The target is a bacterial protein containing a DUF4926 domain, and the sequence used here may cover just one domain of it.

Target sequence: MKFKLYQEVVLLSDILEKNLKKGDIATVIDFHPSKHTADGYSLEVFNALGDTIAVLTLPESGIDELKESEVLSIRVLENI

The binding site spreads across β-strands and neighbouring loops, and the binder is a nanobody (VHH) of 113 residues.

Starting design: QVQLVESGGGLVQPGRSLRLSCAASGYTISKSKSAWYRQAPGKQRELVASIFVAGHTFYADSVKGRFTISRDNGKNTVYLQMNSLKPEDTAVYYCNVGKGRYWGQGTQVTVSS

Residues are numbered sequentially along each chain, without an antibody numbering scheme. The target's strands contribute aromatic Y6 and F46, acidic E8, D30 and E44, and T27, I29 and V55. Its loops add L5 and the stretch from A48 to T52, which includes acidic D51. In the starting design, the binder's CDR2 lies mainly against the strands, while CDR1 and CDR3 meet F46 and the loop that follows it.

All structures and outcomes described here are computed predictions, and none comes from an experiment. Each variant makes one replacement in the current lead, the best design so far, and is compared with it.

## Variant 1: S32Y

S32Y is likely a major setback. In the starting design, S32 of CDR1 forms a hydrogen bond to the backbone of target G50. With tyrosine there, the binder cannot be placed reliably on the target. The large ring may not fit so close to the loop, and serine stays.

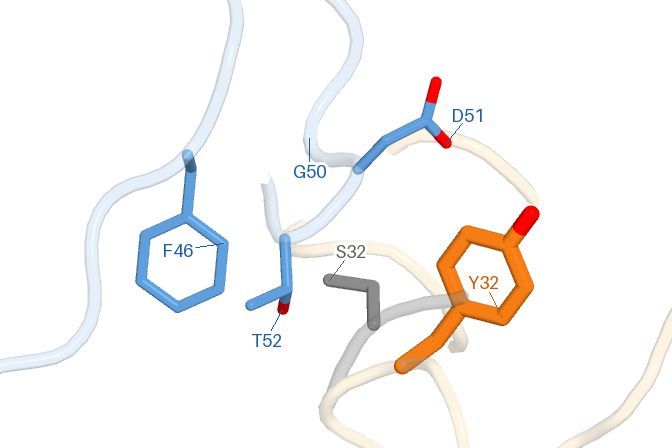
S32Y is shown near target F46, G50, D51 and T52, with the old side chain in gray, the new one in orange and target residues in blue. Each close-up shows one of several predicted models, with close polar atoms joined by dashes; only those that persist from model to model count as bonds in the text.

## Variant 2: S32L

Set against the current lead, the S32L variant is predicted to bind far less well. Leucine is smaller than tyrosine but has no hydroxyl to offer target G50, and again no dependable complex emerges. Added bulk, the missing hydrogen bond or both could be responsible.

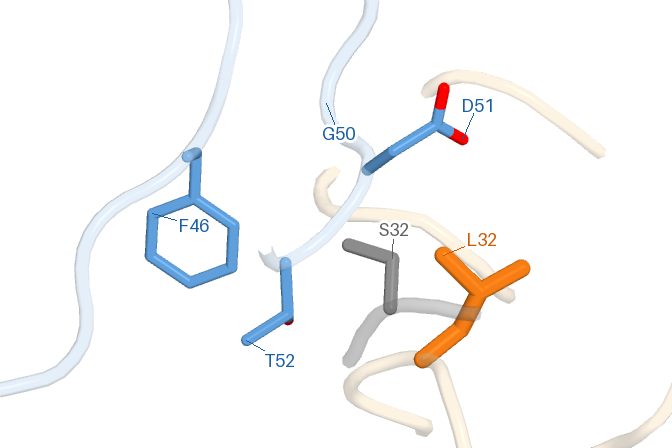
S32L is shown near target F46, G50, D51 and T52.

## Variant 3: F52L

When F52L is applied, binding is expected to weaken sharply. F52 of CDR2 rests against target Y6, T27, I29, E44 and F46, whereas the leucine variant has no well-defined binding mode. Leucine is also hydrophobic, so the breadth and flatness of the ring probably matter on this strand surface.

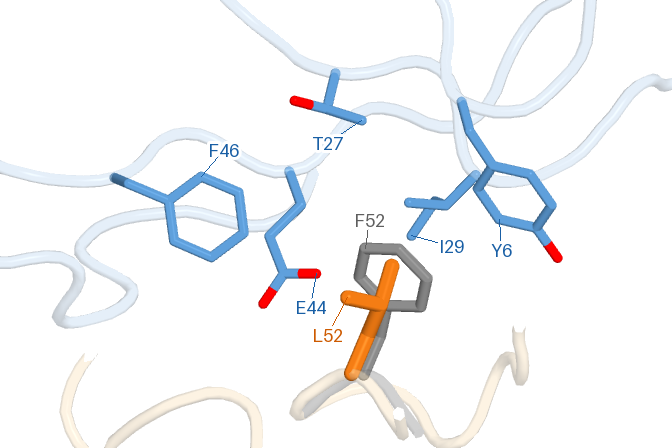
F52L is shown among target Y6, T27, I29, E44 and F46.

## Variant 4: K31R

If K31R is introduced, predicted binding stays about the same. In this CDR1 position, either residue lies against target D51 and forms a salt bridge with it. The hydrogen bond to target T52 joins backbone to backbone and also survives. Arginine adds nothing evident, and the lead keeps lysine.

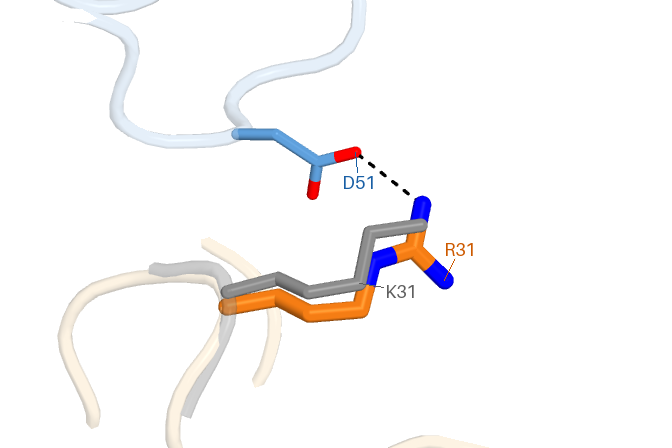
K31R is shown beside target D51.

## Variant 5: K99T

Should the binder carry K99T, its computed affinity falls steeply. K99 of CDR3 lies against target F46 and G50, but with threonine the binder's placement becomes uncertain. Lysine has a long hydrocarbon stem beneath its charge, and short, branched threonine probably cannot cover the same surface.

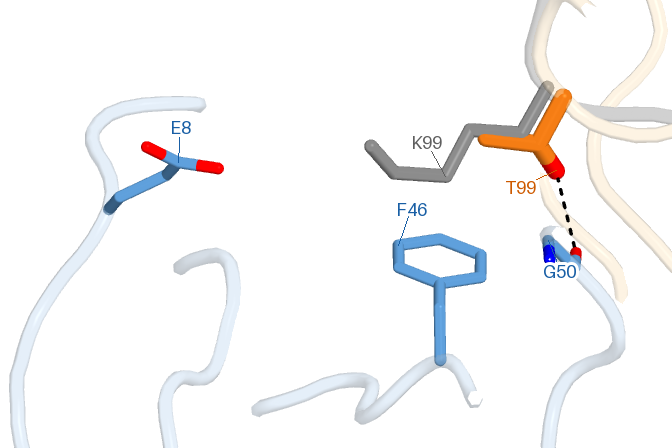
K99T is shown near target E8, F46 and G50.

## Variant 6: R101Y

The R101Y variant's modelled affinity appears lower than that of the current lead. R101 of CDR3 touches target L49, hydrogen-bonds to its backbone and forms a salt bridge with D51. Tyrosine yields no trustworthy arrangement to inspect, though losing a positive charge beside an acidic residue is a plausible cost.

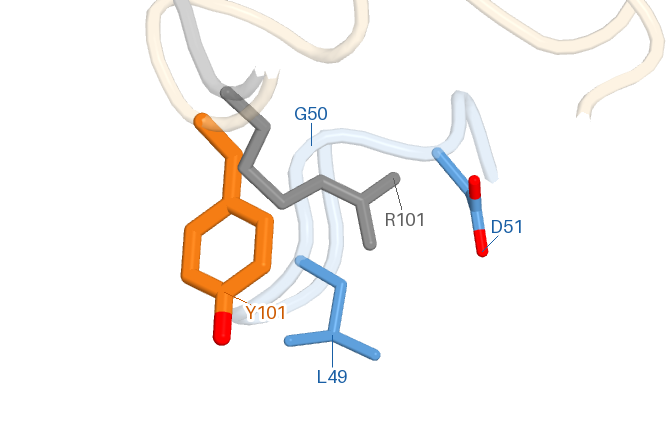
R101Y is shown near target L49, G50 and D51.

## Variant 7: S32Q

S32Q is likely a large step backward. The hydrogen bond from S32 to target G50 gives way to a complex too uncertain to interpret. Glutamine can form hydrogen bonds, so polarity alone seems insufficient. Like tyrosine and leucine it is larger than serine, which suggests limited room.

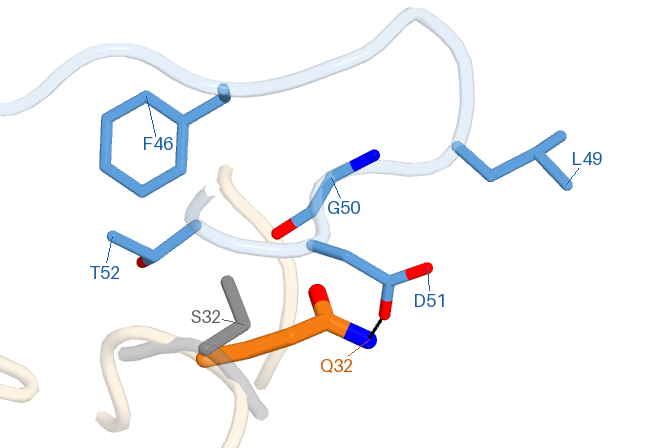
S32Q is shown with target F46 and the loop from L49 to T52.

## Variant 8: F58G

Compared with the current lead, the F58G variant is about equal in predicted binding. F58 of CDR2 leans on target Y6, which glycine only grazes. The contacts do not explain why removing a whole ring costs so little. With no gain, the lead retains phenylalanine.

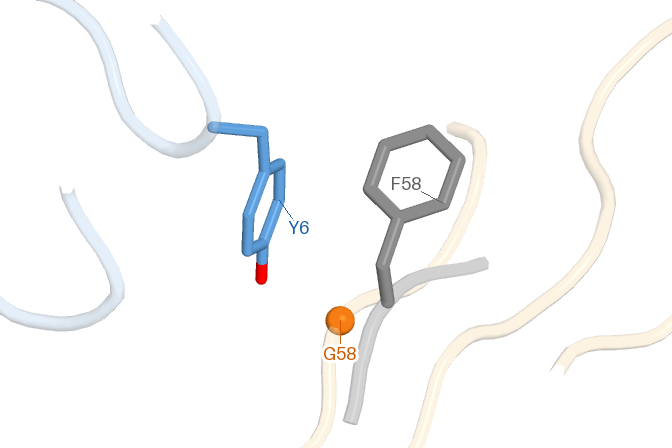
F58G is shown beside target Y6.

## Variant 9: K99H

When K99H is applied, the modelled hold on the target weakens greatly. Lysine's packing against target F46 and G50 has no clear counterpart, because the histidine variant finds no convincing position. Histidine, like threonine, is shorter than lysine and usually uncharged, so reach, charge or both may be needed.

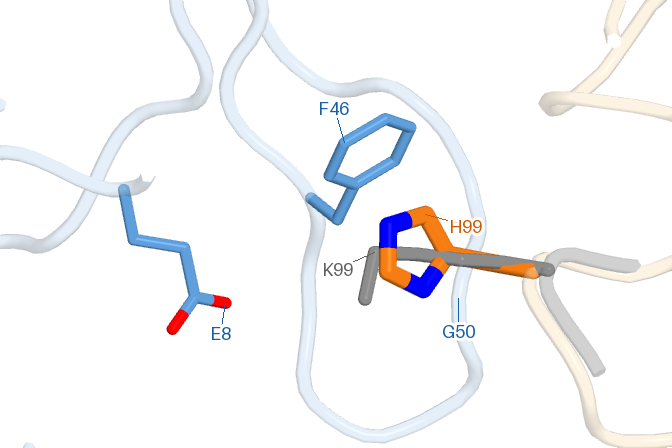
K99H is shown near target E8, F46 and G50.

## Variant 10: G98R

If G98R is introduced, binding is predicted to improve. G98 of CDR3 only brushes target L49 and G50. Arginine packs against both, hydrogen-bonds to the L49 backbone and forms a salt bridge with D51. Its long, positively charged side chain seems well matched to a loop offering exposed backbone and a carboxylate.

In exchange, binder K31 loses its packing and salt bridge with target D51, and binder S32 loses its hydrogen bond to G50. The new contacts apparently outweigh these losses, and this variant becomes the current lead.

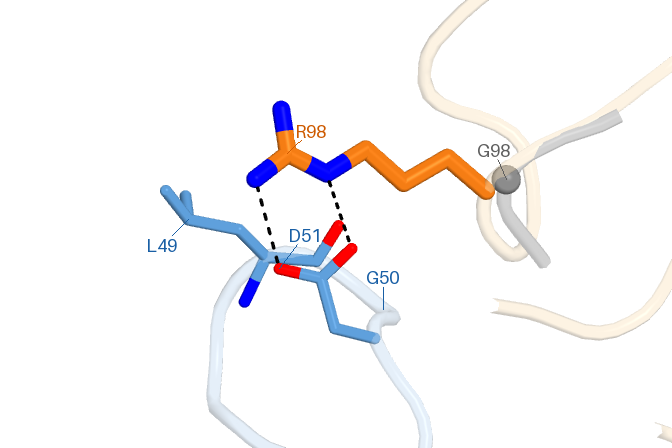
G98R is shown near target L49, G50 and D51.

## Variant 11: K33M

Should the binder also carry K33M, its expected affinity rises. Both residues pack against target F46 from CDR1, but methionine does so without bringing a charge to a hydrophobic contact, which may explain the gain. Elsewhere, binder S32 regains its hydrogen bond to target G50 and binder K99 gains a salt bridge with target E8, while binder A54 loses contact with target V55. K33M is carried forward.

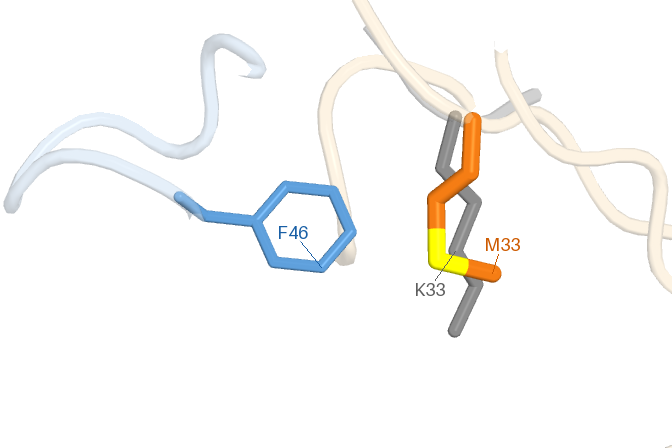
K33M is shown beside target F46.

## Variant 12: V53A

The V53A variant's computed affinity appears higher than that of the current lead. At this CDR2 position, alanine gives up valine's packing against target E44 but keeps the backbone hydrogen bond to it and the contact with T52. Its neighbour A54 now bonds to target E44 through its own backbone and again touches V55, and binder S50 gains a hydrogen bond to target Y6. The smaller side chain may let CDR2 settle more closely, and V53A joins the lead.

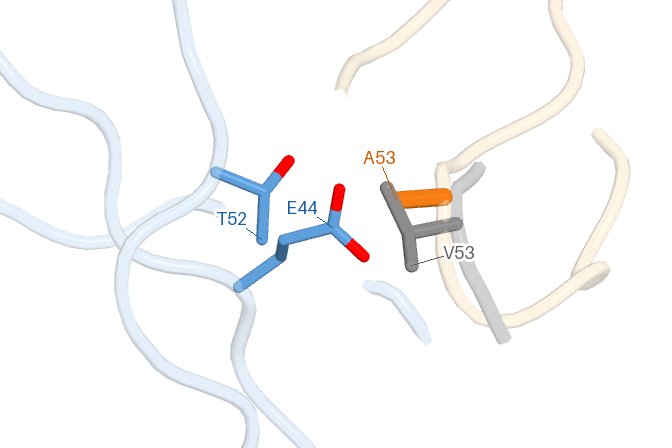
V53A is shown near target E44 and T52.

## Variant 13: S32G

S32G is likely a setback. Glycine loses serine's hydrogen bond to the target G50 backbone and makes only faint contact with G50 and T52. Crowding cannot explain this result, so the hydroxyl itself probably contributes, although glycine may also loosen CDR1. Serine remains in place.

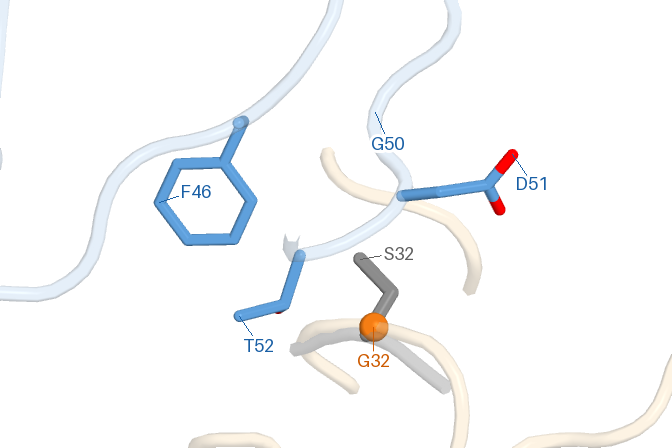
S32G is shown near target F46, G50, D51 and T52.

## Variant 14: Y27S

Set against the current lead, the Y27S variant is inferior in predicted binding. Y27 of CDR1 hydrogen-bonds to target D51, whereas serine makes no lasting contact with the target. Binder K99 also loses its packing against target G50. Both tyrosine and serine carry a hydroxyl, but apparently only tyrosine holds it far enough out.

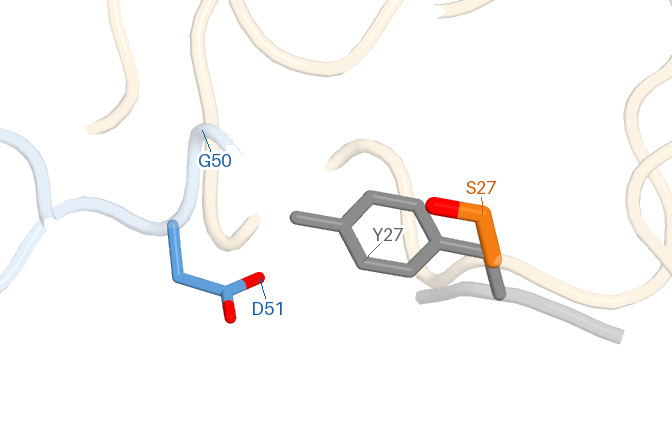
Y27S is shown near target G50 and D51.

## Variant 15: F58V

When F58V is applied, binding is expected to weaken. In the current lead, F58 touches target L5 as well as Y6. Valine keeps only L5, and the hydrogen bond from binder S50 to Y6 disappears. Because glycine is tolerated here in the starting design, the ring is not always required. It may matter more now that the surrounding contacts have changed, but the two replacements are tested in different leads.

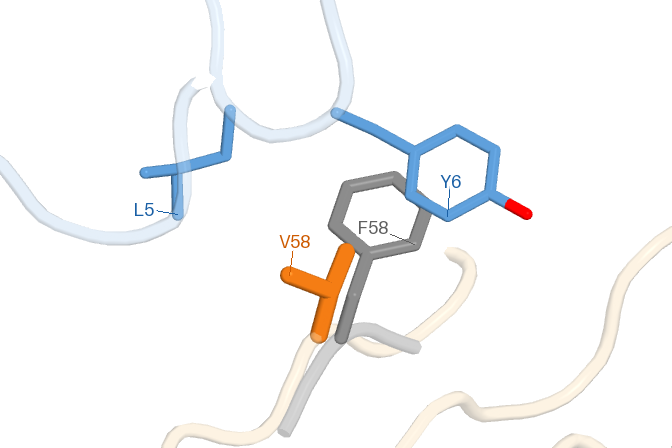
F58V is shown near target L5 and Y6.

## Variant 16: R98H

If R98H is introduced, predicted binding becomes much weaker. Histidine keeps the hydrogen bond to the target L49 backbone and the contact with G50, but no longer packs against L49. It touches D51 and hydrogen-bonds to it in place of arginine's salt bridge. The hydrogen bonds from binder Y27 to target D51 and from binder S50 to target Y6 also vanish. A shorter, mostly neutral side chain seems a poor substitute, even though it still meets the loop.

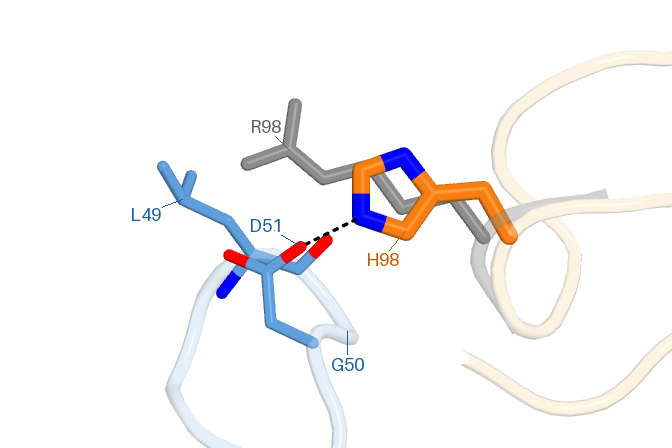
R98H is shown near target L49, G50 and D51.

## Variant 17: K99R

Should the binder carry K99R, its modelled affinity holds roughly steady. Arginine reproduces lysine's salt bridge with target E8 and its packing against F46 and G50. Together with the threonine and histidine results, this suggests that the position needs a long, positively charged side chain and accepts either. The lead keeps lysine.

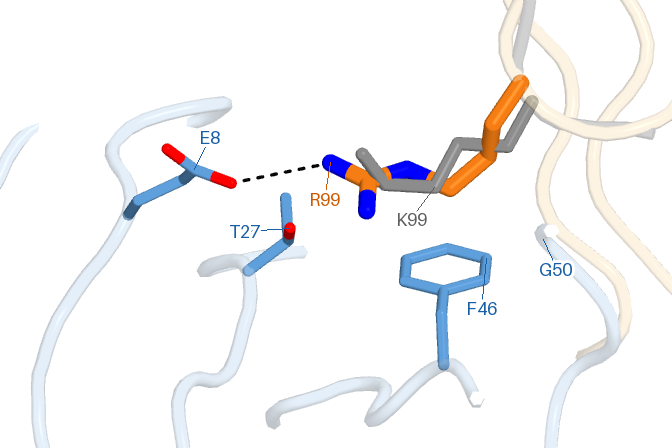
K99R is shown near target E8, T27, F46 and G50.

## Variant 18: S50V

The S50V variant's predicted affinity appears higher than that of the current lead. S50 of CDR2 hydrogen-bonds to target Y6, and valine packs against that residue instead. Binder F52 meanwhile loses its contact with target F46. Since binder F52 and F58 already flank Y6, a nonpolar side chain may suit this setting better than a hydroxyl, which must shed water to form its bond. S50V is kept.

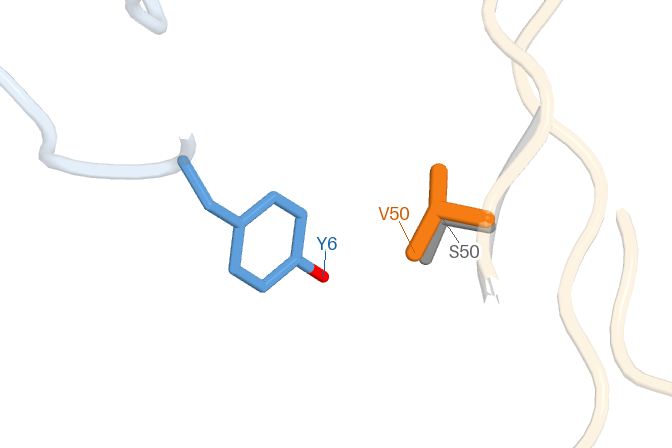
S50V is shown beside target Y6.

## The final design

The best design overall is variant 18, which combines K33M, S50V, V53A and G98R. It is predicted to bind far better than the starting design, and its interface is modelled with confidence.

Final design: QVQLVESGGGLVQPGRSLRLSCAASGYTISKSMSAWYRQAPGKQRELVAVIFAAGHTFYADSVKGRFTISRDNGKNTVYLQMNSLKPEDTAVYYCNVRKGRYWGQGTQVTVSS

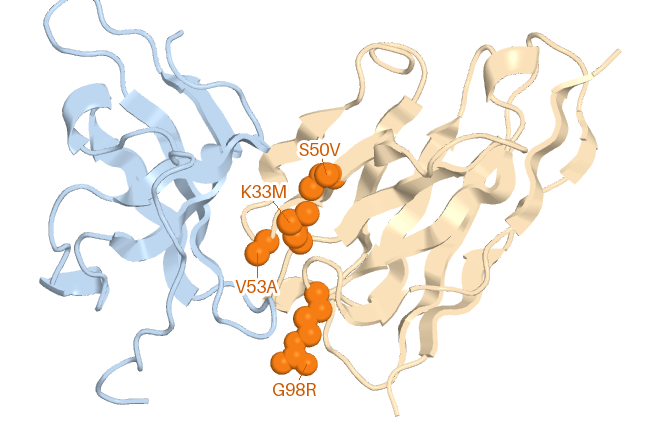
The whole final complex is shown with the target in pale blue, the binder in pale orange and the side chains that differ from the start as orange spheres.

## What the target asks of a binder

On the strand surface, the predictions favor hydrophobic packing. Target Y6 is surrounded by binder M33, V50, F52, F58 and framework L47, with M33 also touching target F46. Phenylalanine is strongly preferred to leucine at 52, while the evidence for a ring at 58 is mixed. Alanine is preferred to valine at 53, in an arrangement where the backbones of binder A53 and A54 both bond to target E44. Binder H56 covers target I29 and D30, though its contribution is untested.

Around the target loop from L49 to T52, the predictions favor reach, positive charge and well-placed hydrogen bonds. The binder does best with arginine at 98 for target L49 and D51, lysine or arginine at 99 for E8, F46 and G50, and arginine at 101 for L49. Tyrosine at 27 reaches target D51, and serine at 32 bonds to the G50 backbone. Position 31 ends up contributing through its backbone, and accepts lysine or arginine in the starting design.

The predictions argue against enlarging or removing the side chain of binder S32, shortening Y27, giving up the ring of F52, or placing neutral residues at 98, 99 or 101.